The binder covers a largely helical surface of a chemotaxis protein from Rhodobacterales, where nonpolar side chains lie among acidic and other polar ones.

Target sequence: MSFGTGTVLPLRVATQRASSELEGLYMRLERLERGLDAVLVATPAALDTQSIGMLQELDMLRQSIGALADYLGQVAAETGSDGLVNTADALSAVPLRDMAERLGGRQKPAAAAGHPELF

Starting minibinder, 91 residues: GVLVRVEFPRDSNIAPPLEQELEGVKAEVSAIRRRKHVFVHVEKVDPKEPALPIKDGQEVKVSVNGRELKGTAHKAEDDPNAVNLVVKLPN

Predicted complex (target, then binder):
Amino acid sequence: MSFGTGTVLPLRVATQRASSELEGLYMRLERLERGLDAVLVATPAALDTQSIGMLQELDMLRQSIGALADYLGQVAAETGSDGLVNTADALSAVPLRDMAERLGGRQKPAAAAGHPELF
Amino acid sequence: GVLVRVEFPRDSNIAPPLEQELEGVKAEVSAIRRRKHVFVHVEKVDPKEPALPIKDGQEVKVSVNGRELKGTAHKAEDDPNAVNLVVKLPN
Repeated sequence: MSFGTGTVLPLRVATQRASSELEGLYMRLERLERGLDAVLVATPAALDTQSIGMLQELDMLRQSIGALADYLGQVAAETGSDGLVNTADALSAVPLRDMAERLGGRQKPAAAAGHPELF
Repeated sequence: GVLVRVEFPRDSNIAPPLEQELEGVKAEVSAIRRRKHVFVHVEKVDPKEPALPIKDGQEVKVSVNGRELKGTAHKAEDDPNAVNLVVKLPN
């Protein structure tokens, strides 16, 4: 089924895919943080009040996204396999094309696709 | 030597700005905890007070949640009232 039209999924699957998207974002933010830490170690004199606040905000965003991923993953695990949801309108509302393809099941989940290895 | 205190709340890597006295000079101390390091920003509260008792390149004692560690001081490039500490966390 192509984008946005008539896509009916088990609710558990739709929820798990949303969880996987958030997990992918968490991993990308963690990588960004490691890169920024390396810059700070190399140039610690550059740290100022505004930049430490921005680093703190980045940590909060990463933690919040991880918490949402865990929450949705648990919701999916507790959801029976017989519930269905029509995702057509929801998928058409997603402006990021690759994200919509993954949520619709046409590409690999973000966690698997967003990293070289998931181990 | 001077001791800088950093307290991270439970389940947080963020130490929001808090005042403490460093050898009689009031300073605002904030920090972010990472996997291998704690980055600490120390800023003098009142520019009219004496200079922070921390020199560029100085090894500084840093208490992180009560554990005494060592940090290296780096004077902030664009702020004569601020010093940054880089603390390497143990394994």

On the target, the surface runs from a helical stretch around Asp37, through Pro44 and a short loop at Leu47 and Asp48, to another helical stretch bearing Ile52, Gln56 and Met60. All structures and binding effects here are computed rather than measured, so they may be mistaken. Each design modifies the parent sequence, meaning the best one so far, and replacements always refer to the binder.

## Design 1

With p.Ile14Arg, p.Phe39Leu and p.Ala76Ser, predicted affinity decreases. In a binder loop, Arg14 keeps target Gln56 but loses Met60. On strand 4, Phe39 spans target Asp37, Leu40 and Val41, whereas the smaller leucine holds only Leu40. Loop position 76 stays marginal, so reduced nonpolar packing is a likely cause.

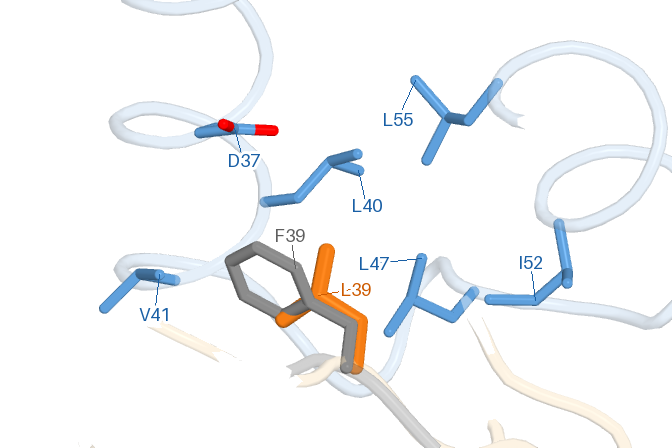
Binder p.Phe39Leu, old side chain gray and new orange, with target residues including Asp37, Leu40 and Val41 in blue. Throughout, dashed lines are the polar contacts of just the one model drawn; only those that persist from model to model count as bonds in the text.

## Design 2

The replacements p.Ile14Asn, p.His37Leu and p.Phe39Val are expected to hurt greatly. The original side chains cover two target patches, Gln56 with Met60 and the area around Val41. Shrinking them may loosen both, but the binder cannot be placed reliably, so its new contacts are unknown.

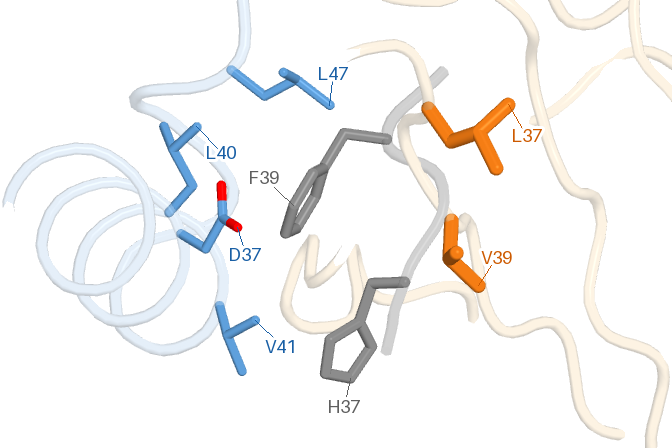
Binder p.Phe39Val and p.His37Leu with target Asp37, Leu40, Val41 and Leu47.

## Design 3

Combining p.Glu43Asn, p.Ala76Tyr and p.Val86Ile makes the modelled interaction weaker. Tyr76 gains packing around the target loop, and Ile86 on strand 7 adds target Val41. However, position 43 on strand 4 loses its hydrogen bond to target Thr49, and binder Ala15 and Asn84 lose theirs to target Gln56 and Pro44. The extra bulk apparently fails to compensate.

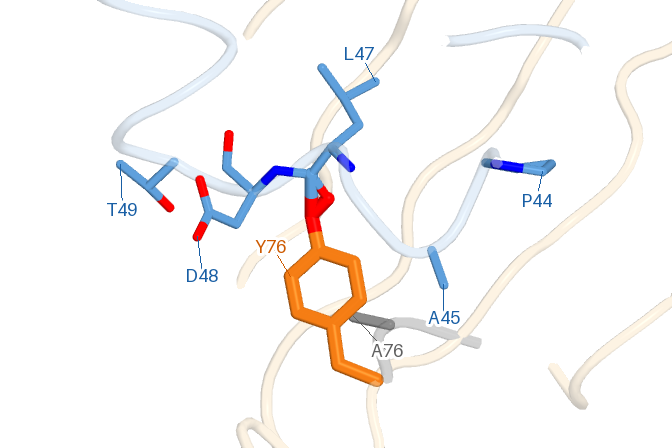
Binder p.Ala76Tyr with target Ala45, Leu47 and Asp48.

## Design 4

With p.Ala31Val and p.Lys75Gln, predicted affinity increases. Val31 on strand 3 keeps the backbone hydrogen bond to target Gln56, and position 75 on strand 6 still only grazes target Ala45. Elsewhere, binder Ser30, Arg34 and Glu77 gain packing, while Ile32 loses target Asp59 and Glu43 its bond to Thr49. Valine favors strands and may steady this one, though the contacts offer no clear explanation. Both replacements enter the parent sequence.

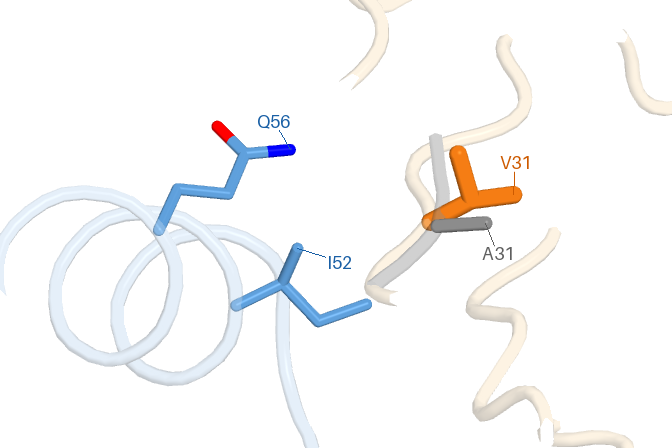
Binder p.Ala31Val with target Ile52 and Gln56.

## Design 5

The loop replacements p.Ile14Leu, p.Ala76Gln and p.Glu77Tyr make the modelled interface deteriorate. Leu14 retains isoleucine's partners, and Gln76 remains peripheral. The clearest loss is at position 77, where tyrosine gives up both packing and a hydrogen bond between its backbone and that of target Ala45.

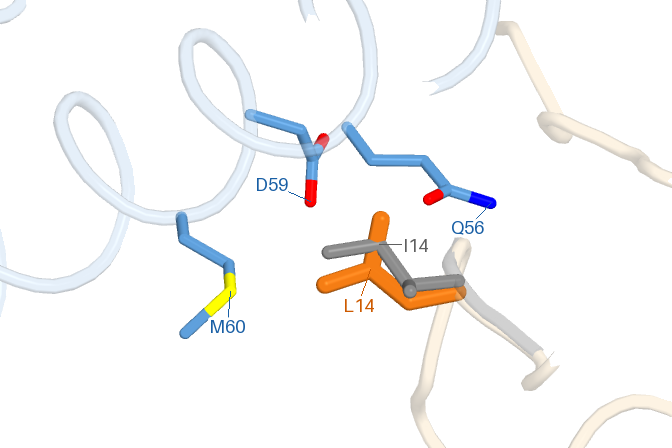
Binder p.Ile14Leu with target Gln56, Asp59 and Met60.

## Design 6

Pairing p.Ala15Val with p.Phe39Leu is expected to hurt. Loop residue 15 keeps its backbone bond to target Gln56. Leu39 meets target Leu40 and Leu47 but again loses Asp37 and Val41, suggesting that this patch suits a broad aromatic ring. Binder Arg34 also slips off target Leu55.

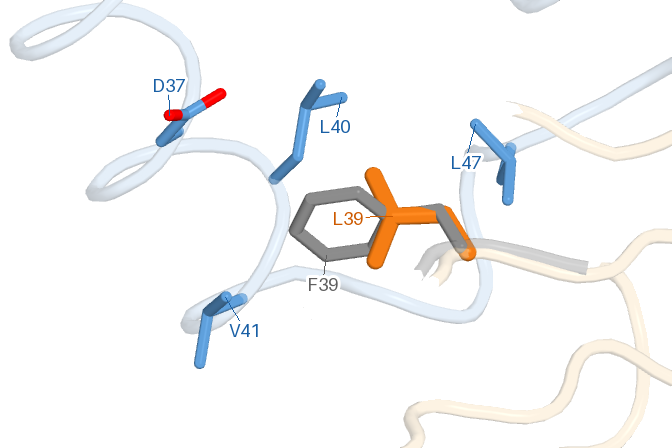
Binder p.Phe39Leu with target Asp37, Leu40, Val41 and Leu47.

## Design 7

After p.Val40Ile and p.Asn84Leu, the modelled interaction gets much weaker. Position 40 on strand 4 has little contact either way. On strand 7, Asn84 hydrogen-bonds to the target backbone at Pro44 and Leu47; leucine still rests against Leu47, but its side chain cannot form such bonds. Binder Ala15 and Glu77 lose their backbone bonds too, so the disturbance appears to spread.

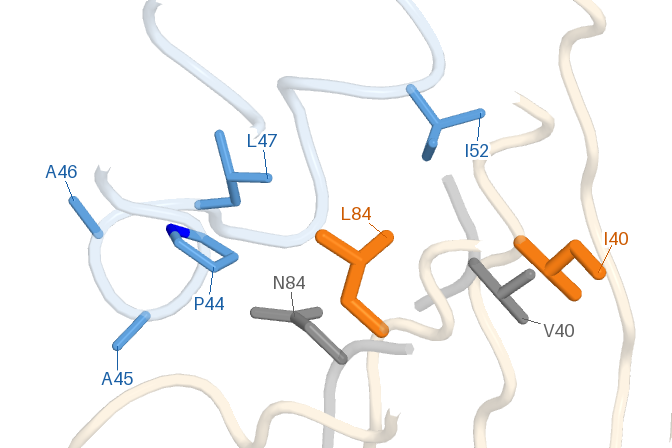
Binder p.Asn84Leu and p.Val40Ile with target Pro44, Leu47 and Ile52.

## Design 8

With p.Ser30Phe, p.His41Val and p.Glu77Ala, the modelled interface improves. Phe30 on strand 3 reaches target Thr49 as well as Ile52. On strand 4, Val41 gives up histidine's hydrogen bond to target Thr49 but adds packing against Leu47 and Ile52. Ala77 preserves glutamate's contacts with target Ala45. Better nonpolar coverage plausibly explains the gain, although no replacement is tested alone. All three join the parent sequence.

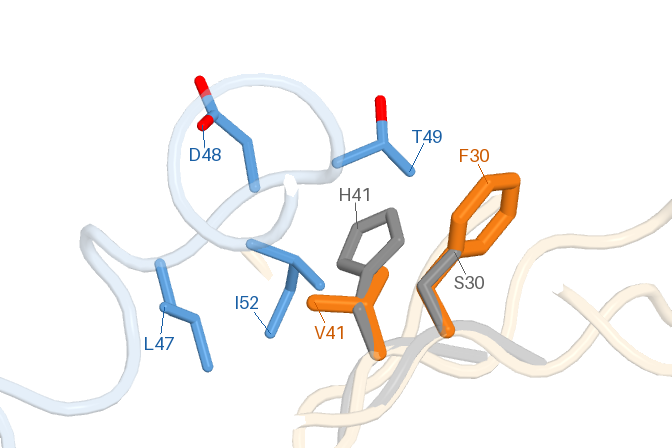
Binder p.His41Val and p.Ser30Phe with target Leu47, Asp48, Thr49 and Ile52.

## Design 9

Together, p.Ile14Asp, p.Phe30Met and p.Arg34Ala sharply decrease predicted affinity. Met30 keeps the ring's partners, but shortening loop residue Arg34 removes its salt bridge to target Asp37 and its packing against Glu33 and Leu55. Asp14 loses target Asp59 and Met60 and brings negative charge to an acidic area. A new salt bridge from binder Arg35 to target Glu30 seems insufficient to offset this.

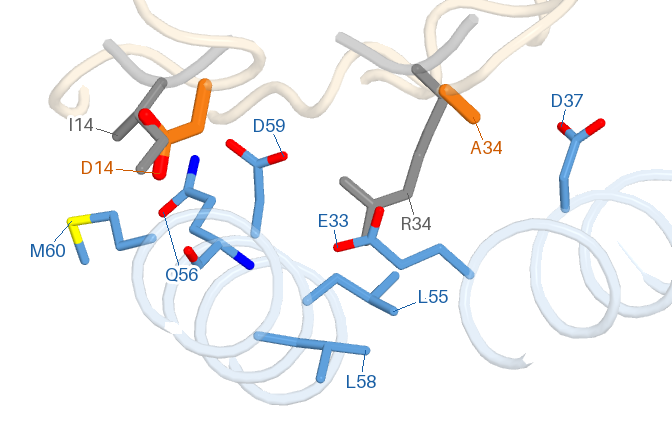
Binder p.Arg34Ala and p.Ile14Asp with target Glu33, Asp37, Asp59 and Met60.

## Design 10

The set p.Ile32Gly, p.Arg34Met and p.His74Leu weakens the modelled interaction. On strand 3, glycine lacks the side chain that Ile32 lays against target Leu55 and Gln56. Met34 packs broadly but, being neutral, forms no salt bridge with target Asp37. Either loss could matter, while Leu74 on strand 6 maintains contact with target Pro44.

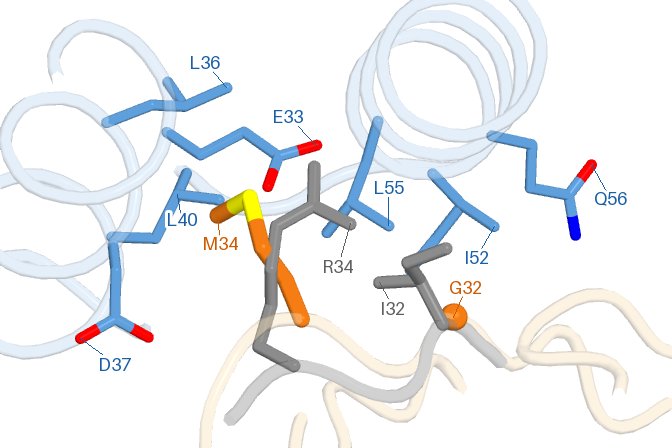
Binder p.Arg34Met and p.Ile32Gly with target Asp37, Leu55 and Gln56.

## Design 11

Introducing p.Arg35Phe and p.Ala77Met is expected to hurt. Loop residue 35, previously hardly in contact, now lies against target Glu30, Glu33, Arg34 and Asp37, and Met77 retains the links to target Ala45. The contacts alone do not explain the result, though removing a positive charge near acidic residues may be costly.

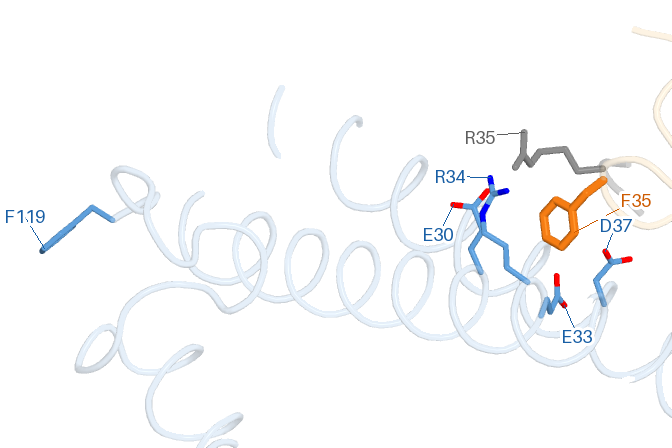
Binder p.Arg35Phe with target Glu30, Glu33, Arg34 and Asp37.

## Design 12

With p.Ile32Trp and p.Ala76Phe, the modelled interface deteriorates severely. No dependable arrangement of the complex emerges. Tryptophan may be too large for isoleucine's place beside target Leu55 and Gln56, but the new ring at position 76 could also contribute.

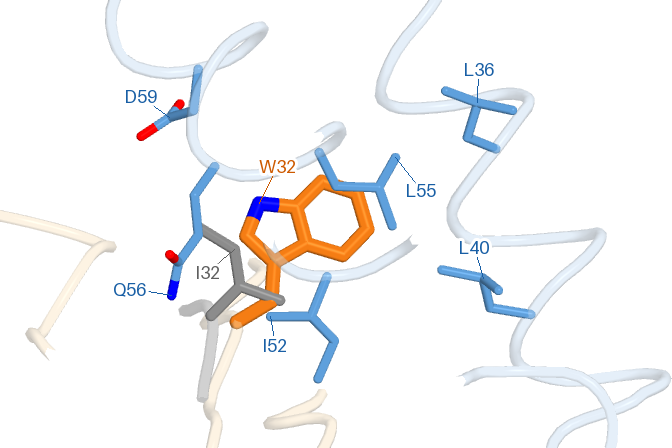
Binder p.Ile32Trp with target Ile52, Leu55 and Gln56.

## Design 13

On strand 3, p.Phe30Leu and p.Val31Leu decrease predicted affinity. Leu30 holds target Thr49 but no longer reaches Ile52. Leu31 keeps its backbone bond to target Gln56, while binder Ala15 loses its own and binder Val41 parts from target Thr49. The pair probably seats this region less snugly.

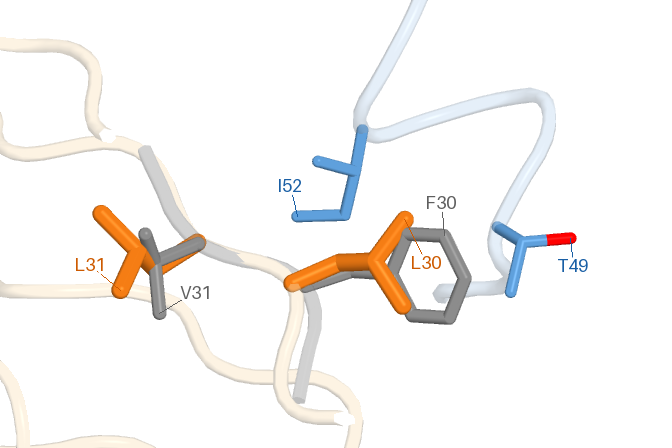
Binder p.Phe30Leu and p.Val31Leu with target Thr49 and Ile52.

## Design 14

After p.Ile14Val, p.Arg34Ile and p.Phe39Gln, the modelled interaction gets weaker. Val14 keeps the same partners, but Ile34 loses the salt bridge and target Leu55, and polar Gln39 loses target Asp37 and Val41. Binder Ala77 also releases target Ala45, so several losses may share responsibility.

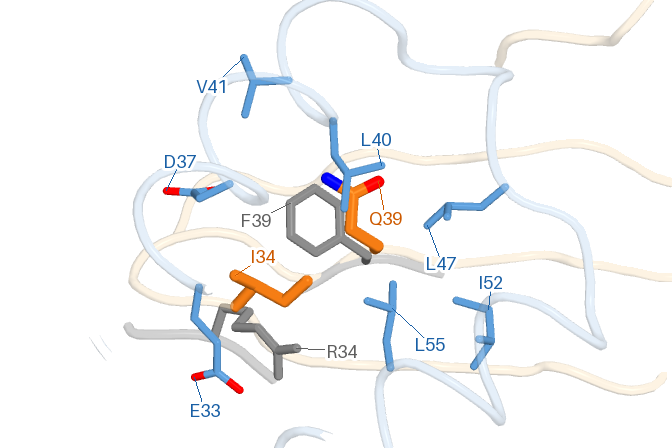
Binder p.Arg34Ile and p.Phe39Gln with target Asp37, Leu40, Val41 and Leu55.

## Design 15

The combination of p.Ile14Lys, p.Gln20Arg and p.Ile32Leu is expected to hurt. Lys14 gains a salt bridge to target Glu57 and keeps Met60, but leaves Gln56 and Asp59. Position 20 on strand 2 makes no lasting contact, and Leu32 retains isoleucine's partners. The charge pair may be worth less than the packing it displaces.

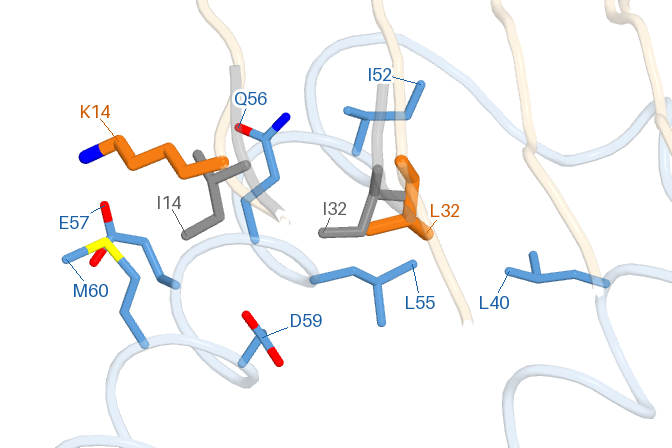
Binder p.Ile32Leu and p.Ile14Lys with target Leu55, Gln56, Glu57 and Met60.

## Design 16

With p.Arg10Glu, p.Arg35Gly and p.Val41His, predicted affinity decreases greatly. The restored His41 hydrogen-bonds to the backbone of target Leu47 but loses Ile52. Loop positions 10 and 35 have little or no contact, yet replacing both arginines makes the binder more negative, which may disfavor this acidic surface.

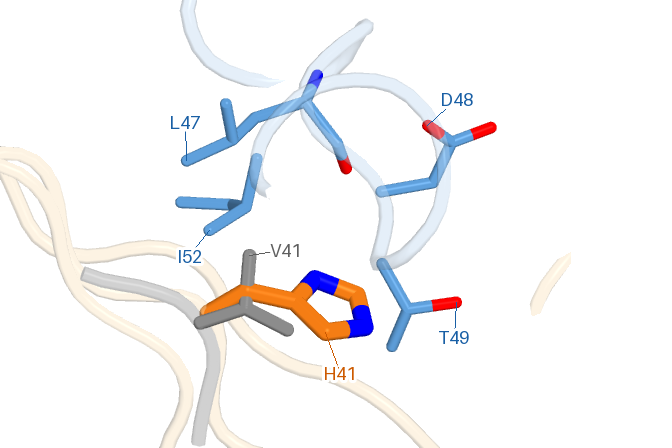
Binder p.Val41His with target Leu47, Asp48, Thr49 and Ile52.

## What the target favors

Design 8 is the best overall, with far higher predicted affinity than the start. It carries p.Ser30Phe, p.Ala31Val, p.His41Val, p.Lys75Gln and p.Glu77Ala.

Final sequence: GVLVRVEFPRDSNIAPPLEQELEGVKAEVFVIRRRKHVFVVVEKVDPKEPALPIKDGQEVKVSVNGRELKGTAHQAADDPNAVNLVVKLPN

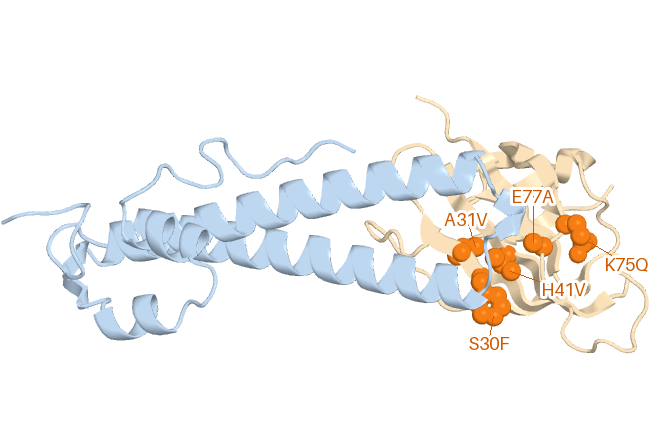
The final complex, target pale blue and binder pale orange, with side chains that differ from the start as orange spheres.

Because replacements come in groups, preferences at single positions are inferences. The predictions favor nonpolar side chains of fitting size: binder Phe30 and Val41 over target Thr49 and Ile52, Phe39 across target Leu40 and Val41, Ile32 beside target Leu55, and Ile14 against target Met60.

Around this packing, they favor polar anchors: a positive Arg34 paired with target Asp37, the Asn84 amide facing the target backbone, and backbone hydrogen bonds from binder positions 15 and 31 to target Gln56 and from position 77, where alanine suffices, to target Ala45. Binder Asn13, His37, His74 and Val86 complete the modelled interface.

The predictions argue against shrinking the aromatic rings, putting charge at position 14, using glycine or tryptophan at 32, adding bulk at 76 and 77, or stripping positive charge from the loop that faces the target's acidic helix.